# Designing a nanobody against a DUF433 protein

The starting design is a nanobody (VHH) of 119 residues, modelled with its CDR loops and part of its framework against a DUF433 domain-containing protein from an Ignavibacteria bacterium. All structures and binding effects here are inferred by computation, not observed in experiments.

Target sequence: MSKVINIDPEIMSGAPVFAGSRVTIKTFFDYLEQGHSIEDFLEGFPSVSREQVLNLLDLARQTLTCKEKLSMIYEDIVR

Starting design: EVQLLESGGGLVQPGGSLRLSCAASGRSISGSDIAWFRQAPGKERELVSEIDNDGKENYADSVKGRFTISRDNSKNTLYLQMNSLKPEDTAVYYCNALVFTRDLDREYWGQGTLVTVSS

Co-folded model of the target and the binder:
């Protein structure tokens, strides 16, 4: 299974990108926030695969739906 | 819509030089982040060099000192000067553009040009 996220100081000034590309993870979420589909994103950024997007979403789901992991990154959690 | 067309590939002996061109059409590449990638047979595609709109250049370690990226916005063209070529540089070379707009960012690829370094 391919790596999903790459961080390299020589690529996009070290911004997290989809592995094997120069496409930032932020760009993907910006697309969704603007109301575009995953299909629209994949069409616009050929260097990113559907598998990578789905794996990214799975990583996000595991983090955001796990109390322990979420509490490590989200300061506004009611105790 | 942007179309990228690479040219300048061919057969060259070790130690030789080639200059690749990537002609863009459809819109100006001024303000875009542009790069060269390459893919050797049986290997993953790898970043060779990139140049941002401010002219900041980055190179893969394997090509530093031998390859020079440049852009000519008046001709809407990206170049890769390849010197001291080695057999390990044999690959299909691709031009890549990340175009940033007010509406939507997009990535474009060229079709590729083959470079073969062999005696």
């Amino acid at each position: 299974m391919s790596k999903v996220i790459n961080i390299d100081p020589e690529i996009m000034s070290g911004a997290p990108v989809f592995a094997g590309s120069r496409v930032t993870i932020k760009t993907f979420f910006d697309y969704l926030e603007q109301g575009h589909s995953i299909e629209d994103f994949l069409e616009g950024f050929p260097s990113v695969s559907r598998e990578q997007v789905l794996n990214l979403l799975d990583l996000a789901r595991q983090t955001l739906t796990c109390k322990e992991k979420l509490s490590m990154i989200y300061e506004d959690i009611v105790r | 819509e942007v179309q990228l067309l690479e040219s300048g590939g061919g057969l060259v002996q070790p130690g030789g030089s080639l200059r690749l061109s990537c002609a863009a059409s459809g819109r100006s590449i001024s303000g875009s982040d542009i790069a060269w990638f390459r893919q050797a047979p049986g290997k993953e595609r790898e970043l060779v060099s990139e140049i941002d709109n401010d002219g900041k250049e980055n190179y893969a370690d394997s090509v530093k000192g031998r390859f020079t990226i440049s852009r000519d916005n008046s001709k809407n063209t990206l170049y890769l000067q390849m010197n001291s070529l080695k057999p390990e540089d044999t690959a299909v070379y691709y031009c890549n553009a990340l175009v940033f707009t007010r509406d939507l960012d997009r990535e474009y690829w060229g079709q590729g040009t083959l470079v073969t370094v062999s005696s």

Numbering runs sequentially along each chain rather than following an antibody scheme. Every replacement is in the binder.

The target's Arg22 forms a salt bridge with the binder's Glu50, hydrogen-bonds to Asn96 and the backbone of Asp33, and lies against Ala35, Phe37, Leu47 and Leu98. CDR3 reaches target Tyr31, His36 and the stretch from Gly44 to Ser47. Target Glu10 pairs with the binder's Lys64 but also sits near the like-charged Asp61.

## Asparagine 96 to leucine

Is predicted binding better after this replacement? No, it's worse. Asn96 in CDR3 hydrogen-bonds to target Arg22, which a leucine side chain cannot do. The variant has no reliable pose, so the lost bond is only a likely explanation.

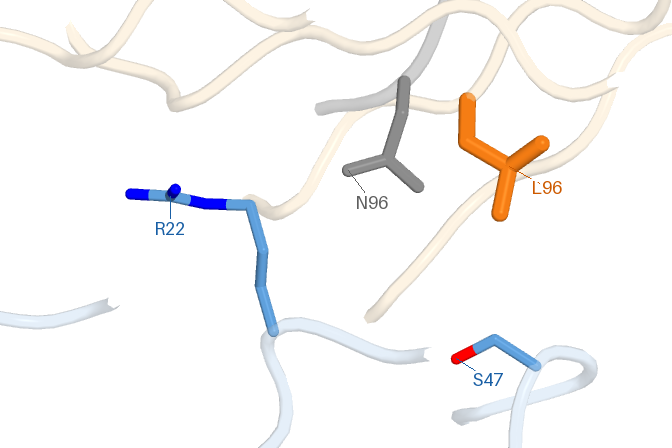
Asparagine 96 to leucine beside target Arg22 and Ser47, with the old side chain gray, the new one orange and target residues blue. Throughout, dashed lines are the polar contacts of just the one model drawn; a bond that most other predictions lack is treated as absent in the text.

## Aspartate 33 to tyrosine, alanine 35 to tyrosine, aspartate 103 to glutamine

Is this set a predicted upgrade over the running best? No, it's a downgrade, with no dependable model of the complex. Asp33 and Ala35 in CDR1 both meet target Arg22, while Asp103 in CDR3 only grazes target Gln34. Aromatic rings may crowd the arginine, but no replacement is isolated.

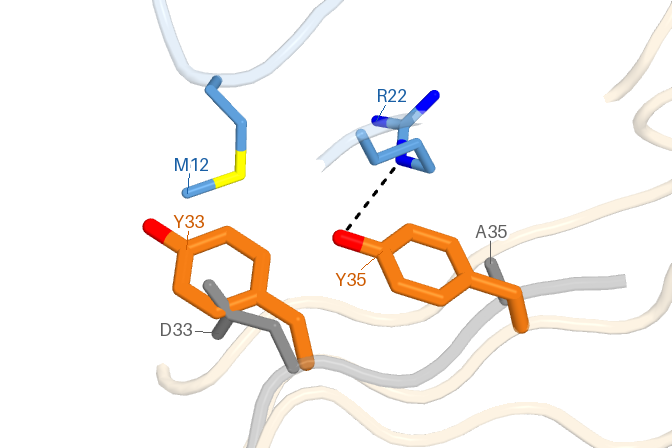
Aspartate 33 to tyrosine and alanine 35 to tyrosine, with target Met12 and Arg22.

## Arginine 106 to tyrosine

In which direction does this replacement push predicted binding? Downward, and the pose becomes uncertain. Arg106 in CDR3 only brushes target Tyr31, Glu43, Gly44 and Phe45. Its charge may complement Glu43, but such faint contacts do not explain the loss.

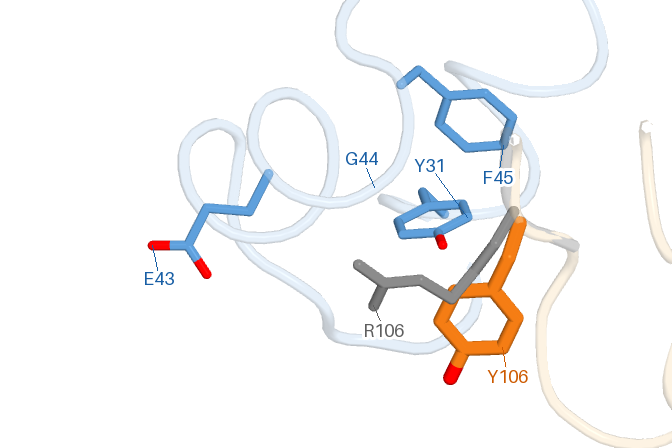
Arginine 106 to tyrosine, with target Tyr31, Glu43, Gly44 and Phe45.

## Aspartate 52 to leucine, aspartate 103 to glycine

What is the predicted outcome for complex formation? It is strongly favoured, and this variant becomes the running best. Asp52 in CDR2 has no lasting contact, whereas Leu52 rests on target Met12, a natural hydrophobic partner. Gly103 turns a glancing contact with target Gln34 into a backbone hydrogen bond, perhaps through added flexibility.

The binder's Glu50, Lys56 and Leu104 also gain contact with target Ile11, Ser13 and Gln34 respectively, though Asp33 loses its bond to Arg22. The credit belongs to the pair of replacements.

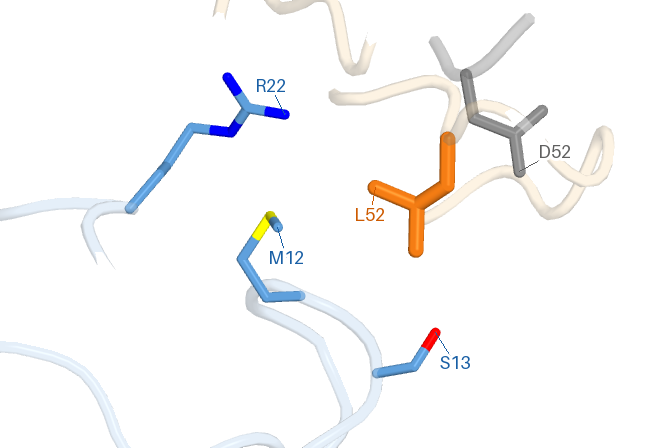
Aspartate 52 to leucine, with target Met12, Ser13 and Arg22.

## Leucine 52 to asparagine, glycine 103 to tyrosine, leucine 104 to glutamine

How does predicted affinity change? It falls sharply, and no trustworthy pose remains. Polar amides replace the leucines covering target Met12 and target Tyr31, Gln34 and His36, while a bulky ring replaces the glycine bonded to Gln34. Any of these could be responsible.

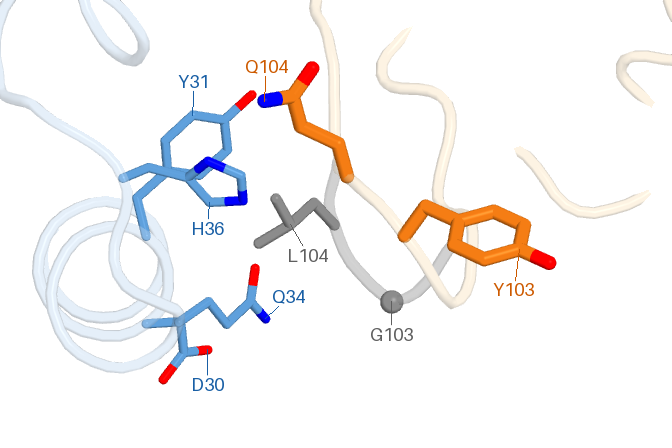
Glycine 103 to tyrosine and leucine 104 to glutamine, with target Asp30, Tyr31, Gln34 and His36.

## Isoleucine 34 to leucine

Is predicted binding better afterwards? No, it's about the same, and the running best stands. Ile34 in CDR1 hardly reaches target Arg22, while Leu34 hydrogen-bonds to it through the backbone. An added bond need not improve a design.

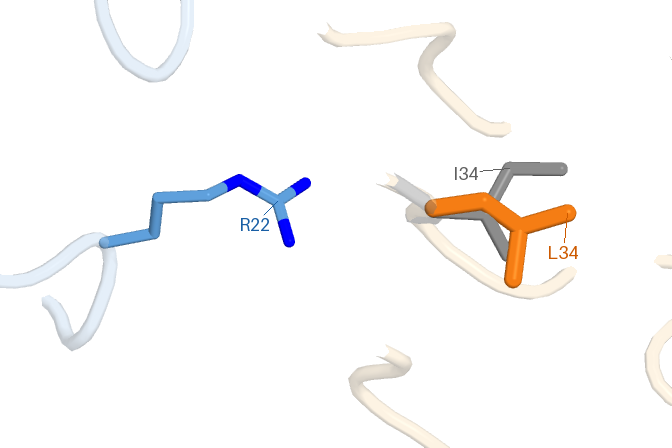
Isoleucine 34 to leucine, with target Arg22.

## Glutamate 50 to tyrosine

Is this a predicted upgrade for binding? No, it's a steep downgrade. Glu50 in CDR2 lies against target Ile11 and Met12, hydrogen-bonds to the Met12 backbone and forms the salt bridge with Arg22. Tyrosine is larger and uncharged, which plausibly disrupts this network, although the variant cannot be placed reliably.

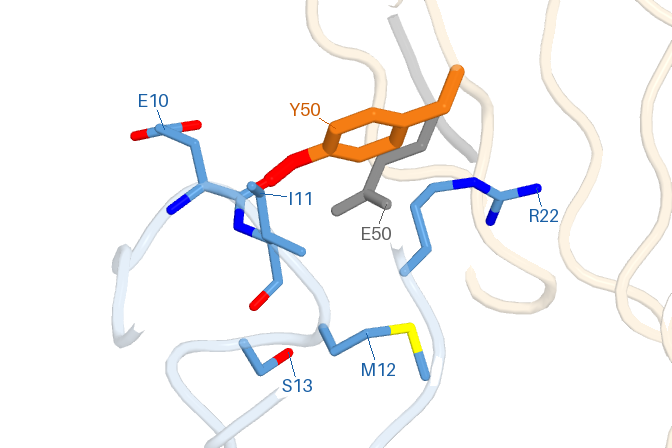
Glutamate 50 to tyrosine, with target Glu10, Ile11, Met12, Ser13 and Arg22.

## Leucine 52 to valine, asparagine 58 to valine, leucine 98 to tryptophan

Which way does this set push predicted binding? Far downward, leaving the pose unresolved. In the running best, Leu52 touches target Met12, Asn58 touches target Glu10, and Leu98 nestles among target Met12, Arg22 and Phe45. Valine may be too short at 52 or too nonpolar at 58, or tryptophan too large at 98.

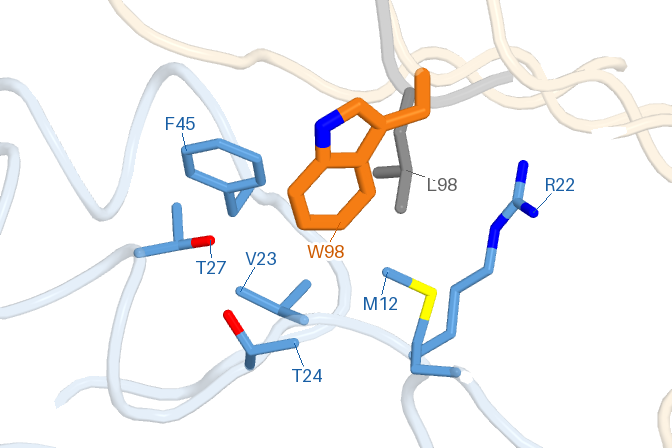
Leucine 98 to tryptophan, with target residues including Met12, Arg22 and Phe45.

## Aspartate 105 to leucine

What is predicted for complex formation? It is favoured, and Leu105 joins the running best. Both residues at this CDR3 position hydrogen-bond through the backbone to target Tyr31 and lie against target Phe45. The gain probably comes from putting a hydrocarbon instead of a charge beside that ring, even though the binder's Leu104 loses touch with target Gln34.

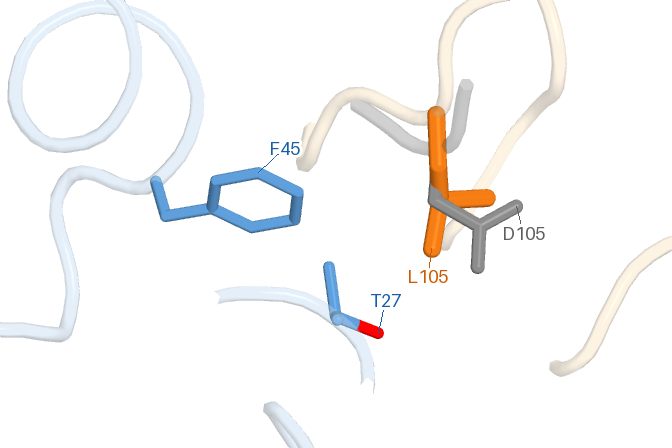
Aspartate 105 to leucine, with target Thr27 and Phe45.

## Lysine 56 to arginine, leucine 98 to isoleucine, arginine 106 to tyrosine

What happens to predicted affinity? It falls. Arg56 turns simple contact with target Ser13 into a hydrogen bond, and Leu105 reaches target Thr27. However, Ile98 keeps target Arg22 while losing Met12 and Phe45, and Tyr106 no longer grazes target Glu43. Tyr106 is also unfavourable alone in an earlier variant, so isoleucine's shape may be only part of the cause.

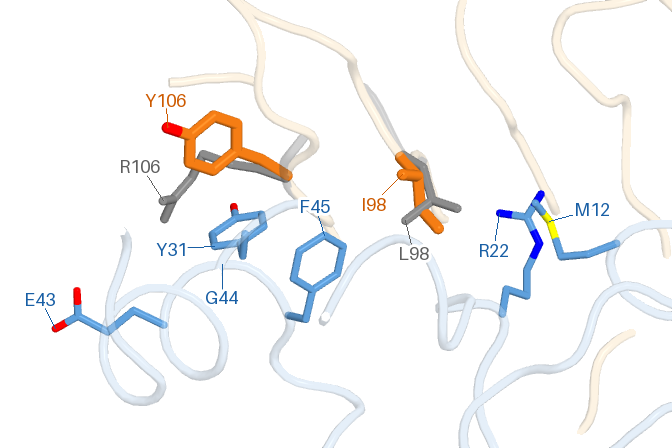
Leucine 98 to isoleucine and arginine 106 to tyrosine, with target residues including Met12, Arg22, Glu43 and Phe45.

## Aspartate 33 to glutamate, leucine 104 to glutamate, arginine 106 to serine

Is predicted binding better with these replacements? No, it's much worse. Glu33 trades contact with target Met12 for a backbone bond to Arg22. Glu104 hydrogen-bonds to target Tyr31 and His36, which leucine had covered, and Ser106 falls short of target Glu43. The binder's Leu47 and Leu98 lose target Arg22 and Met12 respectively. The new bonds may not repay the lost hydrophobic contact and the cost of shielding a charge from water.

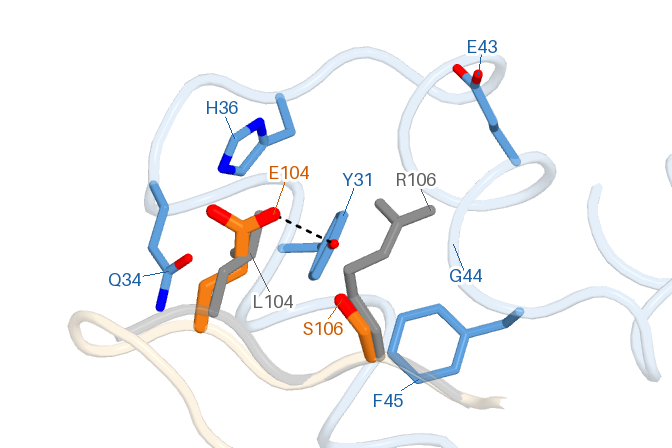
Leucine 104 to glutamate and arginine 106 to serine, with target residues including Tyr31, His36 and Glu43.

## Isoleucine 34 to leucine, asparagine 58 to serine, arginine 102 to glutamate

Is this set a predicted upgrade over the running best? Yes, and all three replacements are carried forward. Ser58 in CDR2 keeps asparagine's contact with target Glu10 and adds a hydrogen bond to its backbone. The binder's Asp61 is no longer close to that like charge. The backbones of Leu34 and Asp33 now bond to target Arg22, though Leu47 loses contact with it. Neither residue at 102 touches the target steadily.

Leu34 alone makes little difference in an earlier variant, so the changes around target Glu10 are a plausible but unproven source of the gain.

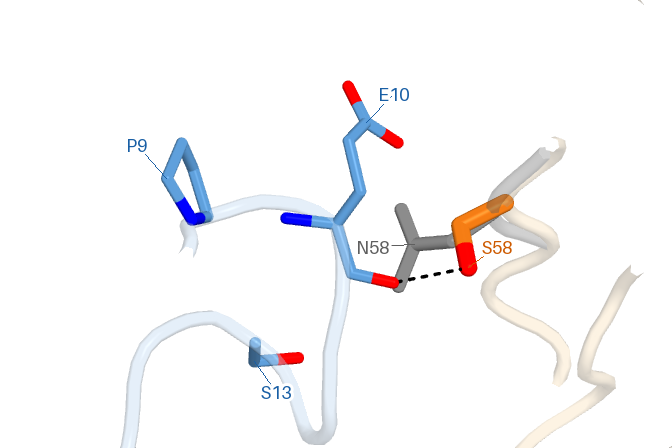
Asparagine 58 to serine, with target Pro9, Glu10 and Ser13.

## Aspartate 33 to tryptophan, leucine 98 to glutamine

In which direction does predicted binding move? Downward. Trp33 stays against target Met12 but loses the backbone bond to Arg22. Gln98 hydrogen-bonds to the backbone of target Arg22 but gives up leucine's packing against Met12, Arg22 and Phe45, probably a poor exchange in such a hydrophobic spot.

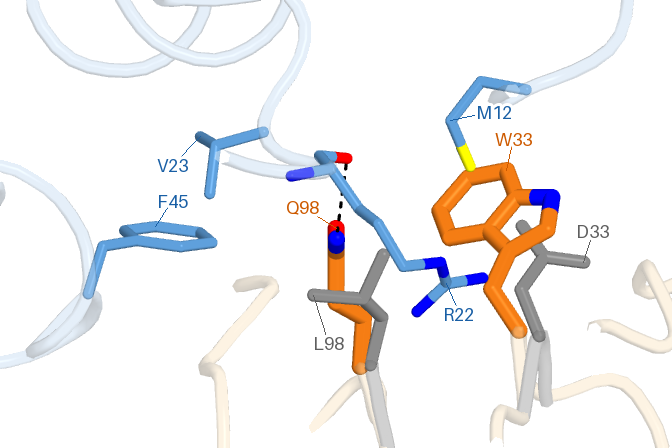
Aspartate 33 to tryptophan and leucine 98 to glutamine, with target Met12, Arg22, Val23 and Phe45.

## Lysine 56 to arginine, leucine 98 to isoleucine, glutamate 107 to asparagine

How is complex formation predicted to fare? It is strongly disfavoured, with no credible pose. Lys56 only skims target Ser13, but Leu98 spans target Met12, Arg22 and Phase-facing contacts on Phe45. Glu107 in CDR3 pairs backbones with target Gly44, lies along Phe45 and Pro46, and hydrogen-bonds to the side chain and backbone of Ser47. The shorter, neutral asparagine may not sustain that arrangement, though its effect is not isolated.

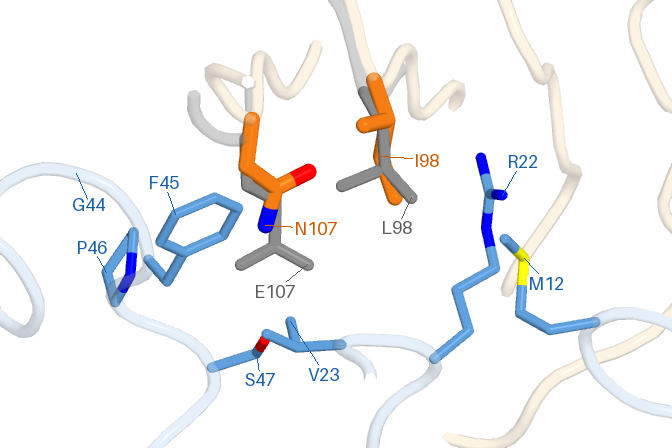
Leucine 98 to isoleucine and glutamate 107 to asparagine, with target residues including Met12, Arg22, Phe45 and Ser47.

## Aspartate 33 to glycine, lysine 56 to valine, leucine 98 to glutamate

How does predicted affinity respond? It falls. Gly33 loses target Met12 and the bond to Arg22, while Val56, like lysine, scarcely meets target Ser13. Glu98 only brushes leucine's former partners and forms no salt bridge with target Arg22. The binder's Leu34 also loses its bond, and Asp61 again nears target Glu10. Together these suggest a looser interface.

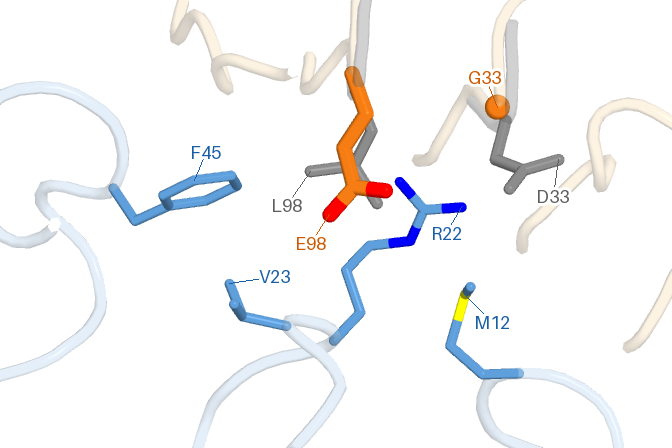
Aspartate 33 to glycine and leucine 98 to glutamate, with target Met12, Arg22, Val23 and Phe45.

## Alanine 35 to proline

Is predicted binding better after this replacement? No, it's far worse. Proline still touches target Arg22, but the binder's Leu34 loses its bond to that arginine, and Glu50 loses target Ile11 and its bond to the Met12 backbone. Proline's rigid ring and missing amide hydrogen probably distort the strand supporting these contacts.

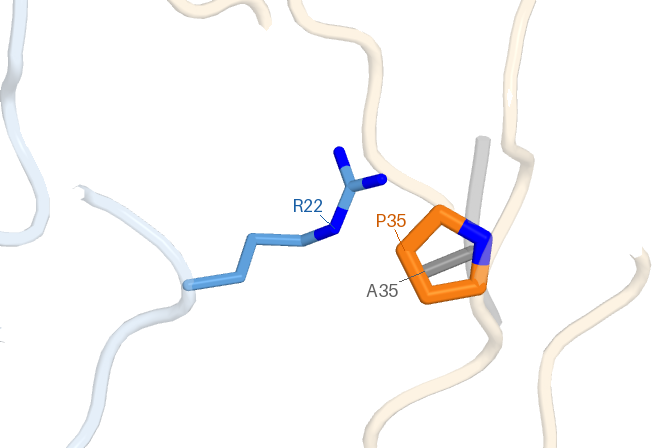
Alanine 35 to proline, with target Arg22.

## Leucine 34 to isoleucine, glutamate 107 to aspartate

Is this pair a predicted upgrade? No, it's a large downgrade. Ile34 gives up the backbone bond to target Arg22. Asp107 keeps most of glutamate's contacts but misses the backbone of target Ser47, and the binder's Trp109 loses target Pro46. Since isoleucine and leucine perform alike at 34 in an earlier comparison, the shortened acid is the likelier cause.

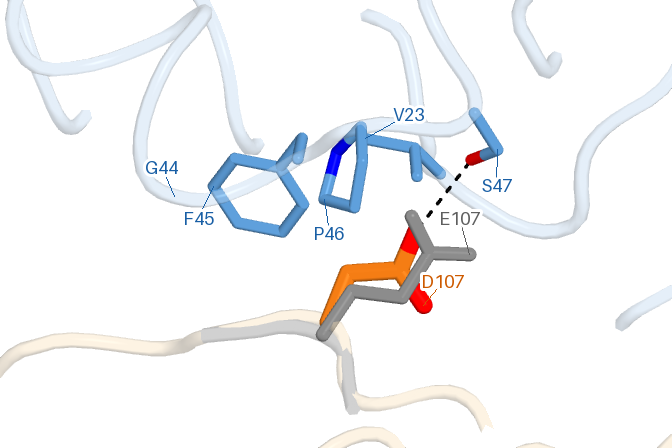
Glutamate 107 to aspartate, with target Val23, Gly44, Phe45, Pro46 and Ser47.

## Glutamate 50 to tyrosine, arginine 106 to valine

Which way do these replacements push predicted binding? Steeply downward. Tyr50 lies against target Glu10 and Ile11 and bonds to the Glu10 backbone, but forfeits the Arg22 salt bridge and the bond to Met12. The binder's Leu52 and Leu34 lose their contacts with target Met12 and Arg22 respectively, while Val106 settles against target Gly44. The earlier result for Tyr50 alone suggests that losing glutamate accounts for much of the decline.

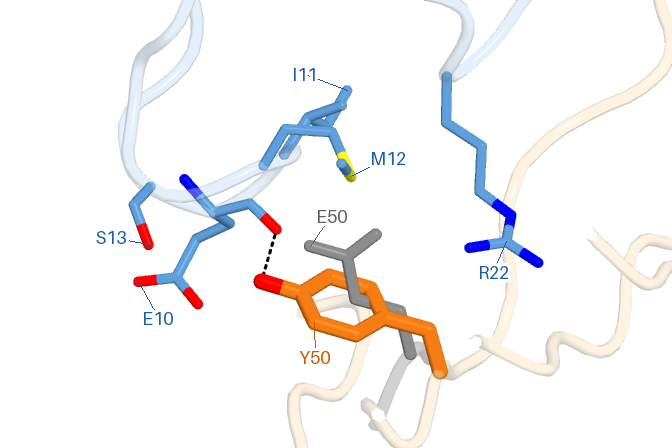
Glutamate 50 to tyrosine, with target Glu10, Ile11, Met12, Ser13 and Arg22.

## The final design and what the target wants

The best design overall carries Leu34, Leu52, Ser58, Glu102, Gly103 and Leu105. It is predicted to bind far better than the start, with a confidently modelled interface.

Final design: EVQLLESGGGLVQPGGSLRLSCAASGRSISGSDLAWFRQAPGKERELVSEILNDGKESYADSVKGRFTISRDNSKNTLYLQMNSLKPEDTAVYYCNALVFTEGLLREYWGQGTLVTVSS

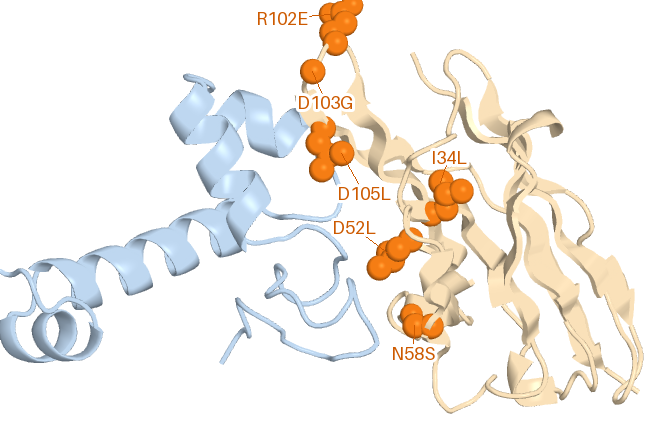
The whole final complex, with the target pale blue, the binder pale orange and side chains that differ from the start as orange spheres.

Around target Arg22, the predictions favour an acid at binder position 50, a polar partner such as Asn96, and a small Ala35 beside the bonding backbones of Asp33 and Leu34. They favour leucines on the hydrophobic surfaces: 52 on target Met12, 98 between Met12 and Phe45, 104 on Tyr31 and His36, and 105 on Phe45. Glu107 appears to have the reach needed for target Gly44 to Ser47. Gly103 and Ser58 belong to favourable combinations, without individual proof.

The predictions disfavour tyrosine at 50 or 106, leucine at 96 and proline at 35. Combined replacements also caution against shortening Glu107, changing Leu98, or putting polar side chains in place of the interface leucines, even when new hydrogen bonds result.